Antibody Fv design against an Rha family transcriptional regulator

The target was an Rha family transcriptional regulator from Enterobacteriaceae, possibly one domain of it.

Target sequence: MMLSTEIRMTSSEIAELTGKKHKNVIADCRTVFEALNLQSADFSADYIDAQKEFILDRDLTMTLVMGYSIPLRHRVARRLRELESLRGAMGMRVFEEVAA

Starting Fv, numbered sequentially along each chain: VH: EVQLVESGAEVKKPGSSVKVSCKASGGNFSLYYFTWVRQAPGQGLEWVGGFLPHYNITNYAQKFQGRVTITADESTSTAYMELTSLTSEDTAVYYCARGGPISPWILDPWGQGTLVTVSS VL: DIQLTQSPSSLSASVGDRVTITCQASQDIERELNWYQQKPGKAPNLLIYDAMILQTGVPSRFRGSGSGTDFTFTISSLQPEDIATYYCQQLYGGLITFGQGTRLEIK

Here is the predicted structure of the unmutated complex.
């Protein structure tokens, strides 16, 4: 059985990191989904006060932010790397203890 | 301005447990890494562990693995650290600190610290 | 685990002096090193992150440099309010460790 350590970023977190309004990030996500022939419902999740947000894998997150300014896409990319490092450190400790 | 306010000082007996709280005001609580760093009297800083609520990521320093549990209550914006099987060597000030919005390991701000004294 | 060794462990200097503190990592940590100041009886305070970037509001007399294994923290002109213990902190590989600290006193 394989455990995923990949980070899936949310549209609300991307809004926080970039300073964009959440509704605008949602609209950008819908544009990406349409261009890739994806259904937005497959990426929806509950958010605060009955609002919805999108959950994006690494490829979709990077596709989204490649349309943003260089500073904004760098912020998102760094956040992803740092979160993956934190999650990887948790997973590596578990495997190392079992293997030893 | 984000502020971290910790629970009050505690006096504990060896073999017992302590649970320290850290309440955050301001910001989006769930997106930040909350870490715990302790400092024994006259000694340096020692990382205990941390927790990122949104991604449910928990990290513990090897020294504390098995004795520490770090959790959070998002409804009250409060992080908790529980340390069990206390000895006198666990006497320290326990600081909570918040990681940055991009890098979870750049720690700012810090709480005021909670003194935990373990004695007979 | 990565170990951080600070030098010196304590230091006494006069107001106006240039103060230099070093931090040596047991392996290459790129630029993933931060510096903190802790005044007596207070929580630590972030001064420098990513080896050389000053946190907002930190006076320009503080400077960080280095990469790899050798890092330097400098106060260009020591002020009375700089009495504190200074810590380096590494974060490479998702694990946090601190140097042992450098206690700075004014003559």
């Amino acid at each position: 059985m394989m455990l995923s350590t990949e980070i899936r970023m949310t549209s609300s977190e991307i809004a926080e990191l970039t300073g964009k309004k959440h509704k605008n990030v949602i609209a950008d996500c819908r544009t990406v989904f349409e261009a890739l022939n994806l259904q937005s419902a497959d990426f929806s999740a509950d958010y605060i006060d009955a609002q919805k947000e999108f959950i994006l894998d690494r490829d979709l997150t990077m596709t989204l932010v490649m349309g943003y300014s260089i500073p904004l896409r760098h912020r998102v990319a760094r956040r992803l790397r740092e979160l993956e490092s934190l999650r990887g450190a948790m997973g590596m400790r578990v495997f190392e203890e079992v293997a030893a | 301005e984000v502020q971290l306010v910790e629970s009050g000082a505690e006096v504990k007996k060896p073999g017992s447990s302590v649970k320290v709280s850290c309440k955050a005001s301001g910001g989006n609580f769930s997106l930040y890494y909350f870490t715990w760093v302790r400092q024994a009297p006259g000694q340096g800083l020692e990382w205990v562990g941390g927790f990122l609520p949104h991604y449910n990521i928990t990290n513990y320093a090897q020294k504390f693995q098995g004795r520490v549990t770090i959790t959070a209550d998002e409804s009250t914006s409060t992080a908790y650290m529980e340390l069990t099987s206390l000895t006198s060597e666990d006497t320290a000030v326990y600081y909570c600190a918040r990681g940055g919005p991009i890098s979870p390991w750049i720690l700012d701000p810090w709480g005021q610290g909670t003194l935990v004294t373990v004695s007979s | 685990d990565i170990q951080l060794t600070q030098s010196p462990s304590s230091l006494s200097a006069s107001v106006g002096d240039r103060v230099t503190i070093t931090c040596q990592a047991s392996q290459d940590i790129e630029r993933e090193l931060n510096w903190y100041q802790q005044k007596p009886g207070k929580a630590p305070n972030l001064l420098i992150y990513d080896a050389m970037i000053l946190q907002t509001g930190v006076p320009s007399r503080f400077r960080g440099s280095g990469s790899g294994t050798d890092f330097t923290f400098t106060i260009s002109s020591l002020q009375p309010e700089d009495i504190a213990t200074y810590y380096c902190q590494q974060l490479y590989g998702g694990l946090i460790t601190f140097g042992q600290g450098t206690r700075l006193e004014i003559k």

All structures and binding effects described here were predicted by computation, not measured in a laboratory.

The first step combined heavy-chain N to K at position 28, heavy-chain W to L at position 105 and light-chain L to S at position 95. Predicted binding was stronger. In CDR-H1, N28 had only grazed target E16, whereas the longer, positive K28 formed a salt bridge with it. In CDR-H3, W105 had packed against and hydrogen-bonded to target E82; L105 lay against target L86 instead, and heavy-chain S103 picked up a hydrogen bond to E82. Light-chain S95 lost the leucine's faint contact with target A89 and R93. No single replacement could be credited, and all three were carried forward.

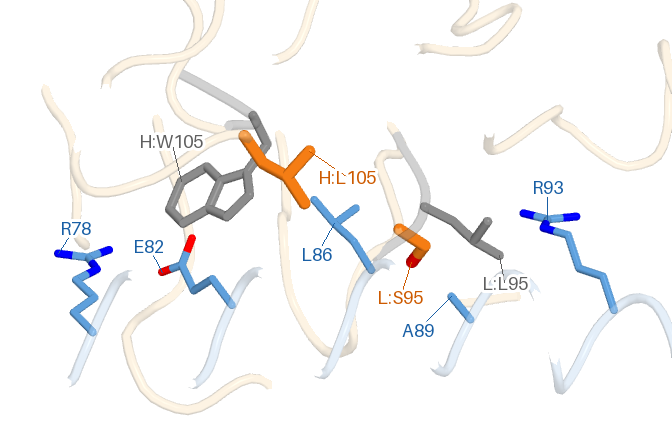
Heavy-chain W to L at position 105 and light-chain L to S at position 95 near target E82, L86, A89 and R93, with old side chains gray, new ones orange and target residues blue. Dashes in these pictures mark polar contacts in a single prediction; the text goes by what most predictions agree on, which may be fewer bonds.

The second step made heavy-chain I to M at position 102, heavy-chain L to P at position 105 and light-chain D to T at position 50. Predicted binding was much weaker than for the best design so far, and the set was dropped. I102 had rested on target R75 and R78, L105 on target L86, and D50 had paired with target R78. The variant could not be placed reliably on the target, so the lost charge and a loop stiffened by proline remained only possible causes.

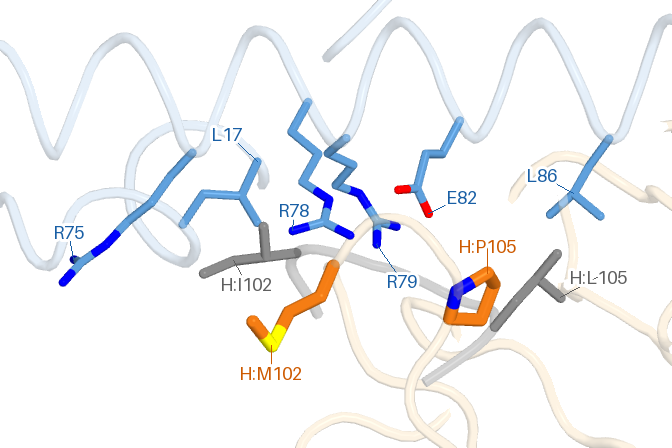
Heavy-chain I to M at position 102 and L to P at position 105, overlaid on the earlier pose near target R75, R78, E82 and L86.

Heavy-chain I to K at position 102, tried alone, was computed to be unfavorable and was not kept. Where isoleucine had packed against target R75 and R78, lysine only brushed them and target L17. Heavy-chain P101 also lost its backbone hydrogen bond to target R79, and CDR-H2 contacts shifted. A positive side chain was probably a poor neighbor for the two arginines.

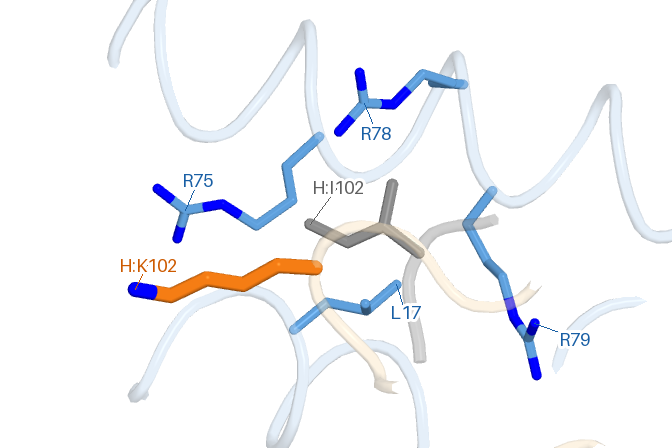
Heavy-chain I to K at position 102, with target L17, R75, R78 and R79.

Heavy-chain T to E at position 58, in CDR-H2, left predicted binding about the same. Both side chains made only marginal contact with target M90, so the added charge apparently had little to act on. T58 stayed.

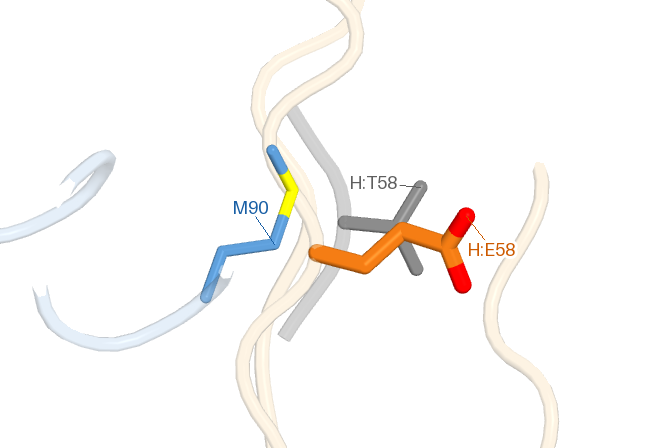
Heavy-chain T to E at position 58, with target M90.

The next step joined three heavy-chain replacements: Y to N at position 33, L to I at position 52 and I to K at position 102. It was expected to reduce affinity greatly and was discarded. Y33 had packed against target L86, and L52 had sat at the fringe of target R79 and L83. No dependable binding mode emerged. K102 alone had carried a smaller predicted penalty, suggesting that one or both of the other replacements added to it, perhaps by removing the aromatic ring from L86.

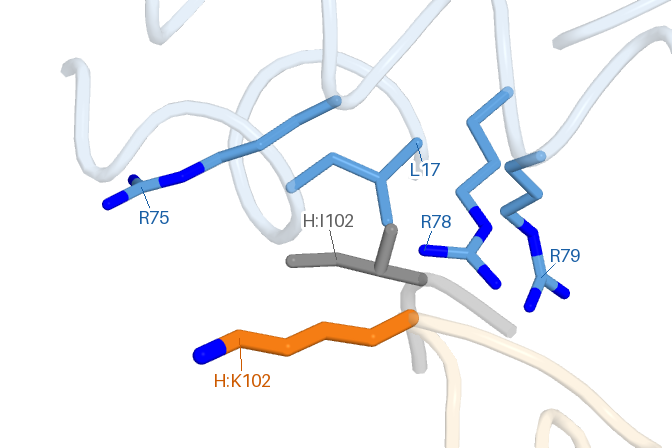
Heavy-chain I to K at position 102, overlaid on the earlier pose near target R75, R78 and R79.

Heavy-chain I to L at position 102 came next, together with light-chain E to D at position 32 and L to D at position 91. The combination was computed to be strongly unfavorable and was set aside. L102 still lay against target R75, and its backbone hydrogen-bonded to target R78. The shorter D32 lost the glutamate's salt bridge with target R81, D91 lost the leucine's slight contact with target R78 and E82, and heavy-chain S103 no longer bonded to E82. These polar losses offered a plausible explanation, though the replacements were not separated.

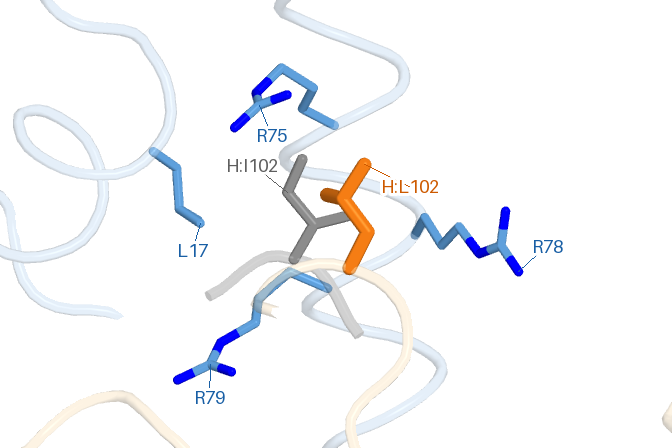
Heavy-chain I to L at position 102, with target L17, R75, R78 and R79.

With heavy-chain I to W at position 102, predicted binding was essentially unchanged. Tryptophan kept the packing on target R75, gave up that on R78 and made a backbone-to-backbone hydrogen bond with target R79. Neighboring CDR-H3 residues gained hydrogen bonds, while heavy-chain K28 lost its salt bridge. The position seemed to accept hydrophobic bulk more readily than positive charge, but I102 was retained.

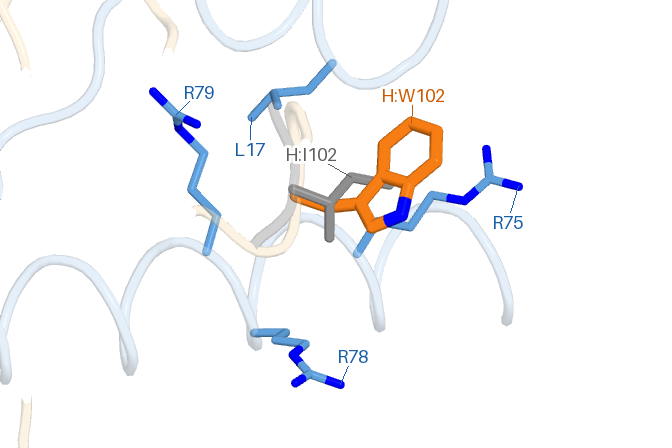
Heavy-chain I to W at position 102, with target L17, R75, R78 and R79.

Another step made heavy-chain P to W at position 101, S to N at position 103 and L to I at position 105. Predicted binding was far weaker, and none was adopted. The original residues had supplied a backbone hydrogen bond to target R79, a hydrogen bond to target E82 and packing on target L86, respectively. The variant's placement was too uncertain for contacts to explain the result.

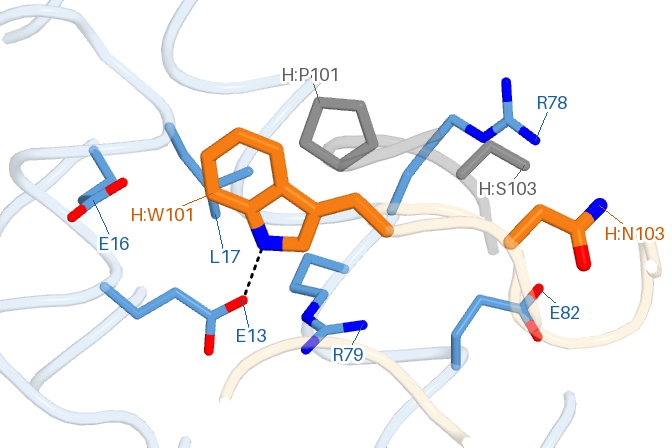
Heavy-chain P to W at position 101 and S to N at position 103, near target E16, R78, R79 and E82.

Heavy-chain P to L at position 104 was expected to enhance affinity. Proline had packed against target E82 and L86. Leucine kept both, reached target R79 and L83 as well, and hydrogen-bonded to E82 through its backbone, which unlike proline's has an NH to donate. The backbone bond to R79 moved from heavy-chain P101 to G100. Fuller coverage of this helical face likely outweighed the loss of heavy-chain K28's salt bridge and I102's packing on target R75. This variant became the best design so far.

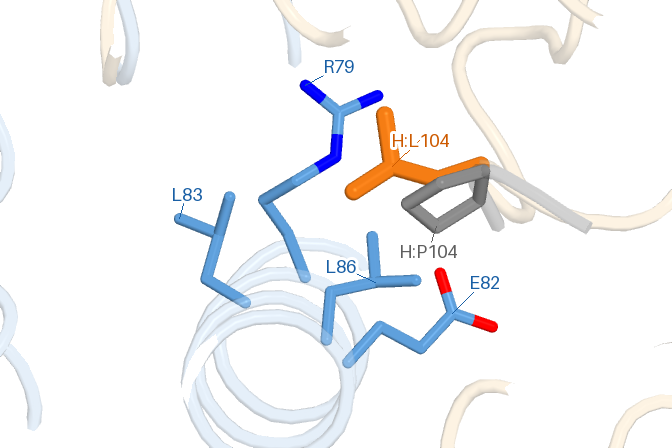
Heavy-chain P to L at position 104, with target R79, E82, L83 and L86.

Heavy-chain S to M at position 103 was computed to be highly unfavorable and was rejected. Serine had packed against target R78 and hydrogen-bonded to target E82; methionine kept only the packing. Several CDR-H1 and CDR-H2 contacts were also lost, suggesting that the larger side chain both deprived E82 of a partner and shifted the fit.

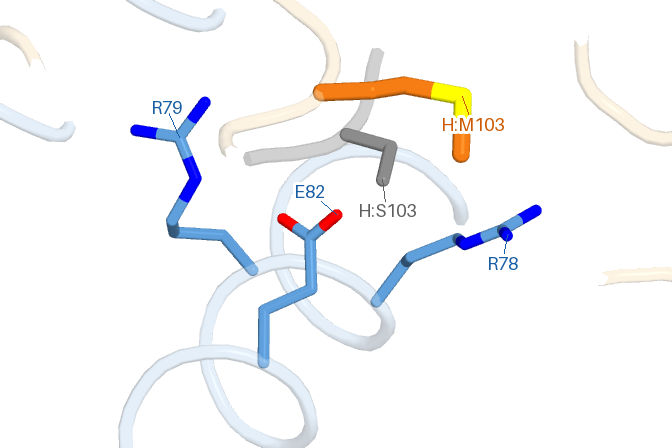
Heavy-chain S to M at position 103, with target R78, R79 and E82.

After heavy-chain Y to F at position 55, predicted binding was weaker, so the tyrosine stayed. Y55 had packed against target I7, E13 and L83 and hydrogen-bonded to E13 and the backbone of target R8. Phenylalanine packed against R8, E13 and L83 but made neither bond, pointing to the hydroxyl as a useful anchor.

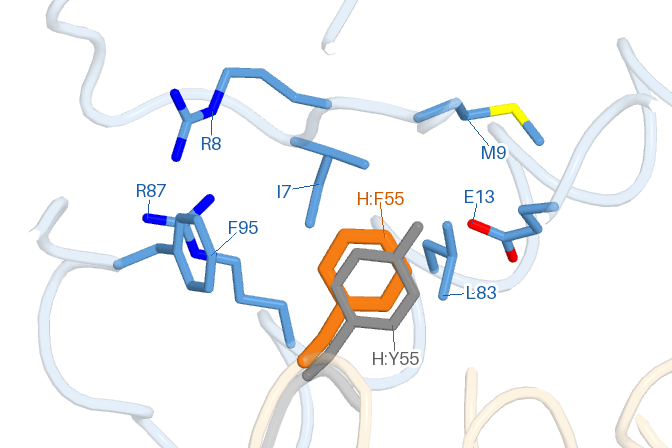
Heavy-chain Y to F at position 55, with target I7, R8, E13 and L83.

Heavy-chain S to R at position 103 was expected to reduce affinity and was not carried forward. Arginine exchanged serine's hydrogen bond to target E82 for a salt bridge, but brought positive charge close to target R78. Heavy-chain L31 and G100 lost their backbone bonds to target R79, although P101 regained one. Keeping a partner for E82 may explain why arginine fared less poorly than methionine, while the small serine seemed to fit best.

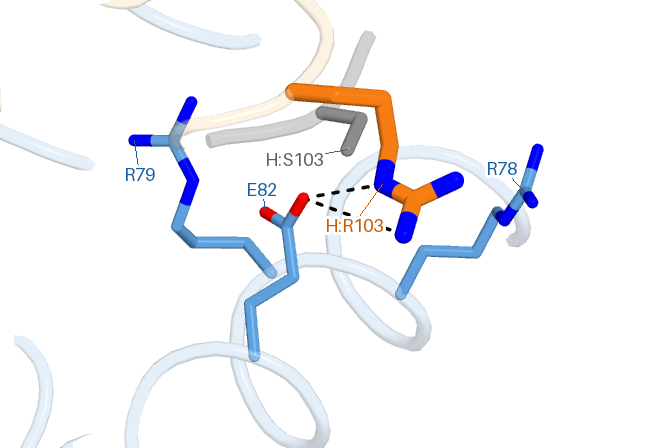
Heavy-chain S to R at position 103, with target R78, R79 and E82.

Reverting heavy-chain K to N at position 28 was computed to be roughly neutral. Lysine, by then without its salt bridge, had simply packed against target E16, and asparagine scarcely reached it. That packing apparently contributed little, though K28 remained in the design.

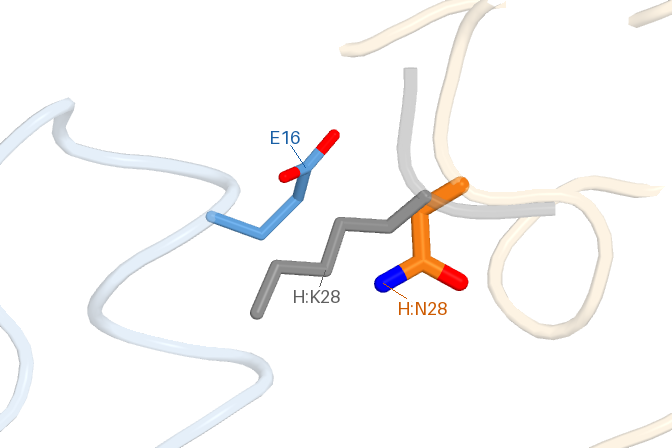
Heavy-chain K to N at position 28, with target E16.

Light-chain D to K at position 50, in CDR-L2, gave weaker predicted binding, and D50 was kept. The salt bridge with target R78 gave way to two positive charges side by side. Light-chain E32 gained a salt bridge with R78, but this seemingly did not offset the charge reversal.

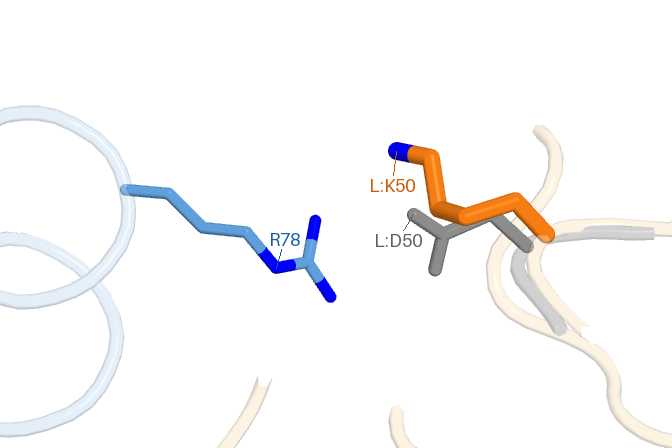
Light-chain D to K at position 50, with target R78.

Heavy-chain P to K at position 101 was computed to be favorable and was adopted. Proline had been only loosely in touch with target L17, R75 and R79. Lysine reached target E16, packing against it and hydrogen-bonding to its backbone. Unlike lysine at position 102, it found an acidic residue to engage, which probably accounted for the difference.

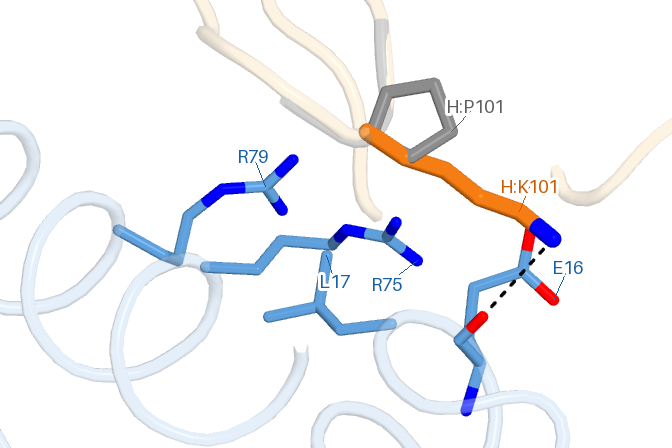
Heavy-chain P to K at position 101, with target E16, L17, R75 and R79.

The best design overall carried heavy-chain K28, K101, L104 and L105 and light-chain S95. Its predicted binding was much stronger than the starting design's, with moderate confidence in the modelled interface.

Final sequence: VH: EVQLVESGAEVKKPGSSVKVSCKASGGKFSLYYFTWVRQAPGQGLEWVGGFLPHYNITNYAQKFQGRVTITADESTSTAYMELTSLTSEDTAVYYCARGGKISLLILDPWGQGTLVTVSS VL: DIQLTQSPSSLSASVGDRVTITCQASQDIERELNWYQQKPGKAPNLLIYDAMILQTGVPSRFRGSGSGTDFTFTISSLQPEDIATYYCQQLYGGSITFGQGTRLEIK

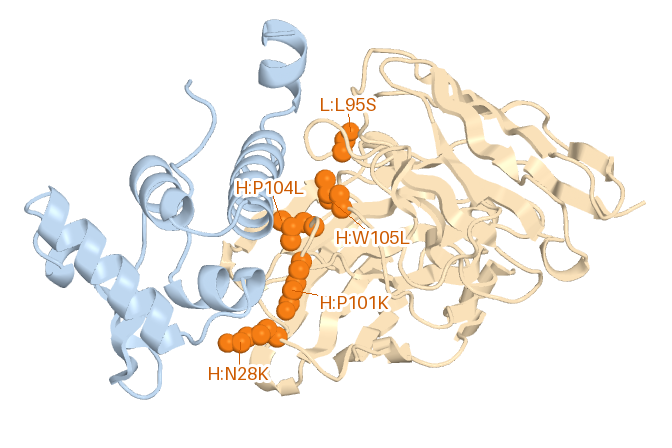
The final complex, with the target pale blue, the binder pale orange and side chains that differ from the start shown as orange spheres.

Taken together, the predictions favored hydrophobic coverage of target L83 and L86, supplied by heavy-chain L104, Y33, Y55 and I57, with polar partners around it. They favored a hydroxyl-bearing ring at heavy-chain position 55 for target E13, a small hydrogen-bonding residue at heavy-chain 103 for target E82, and a long, positive side chain at heavy-chain 101 for target E16. The backbones of heavy-chain L31 and G100 held target R79. Acidic light-chain D50 and E32 matched target R78 and R81, although only position 50 was tested alone. The predictions argued against positive charge beside target R78, whether at heavy-chain 102 or 103 or light-chain 50, against long side chains at heavy-chain 103, and against removing the hydroxyl of heavy-chain Y55.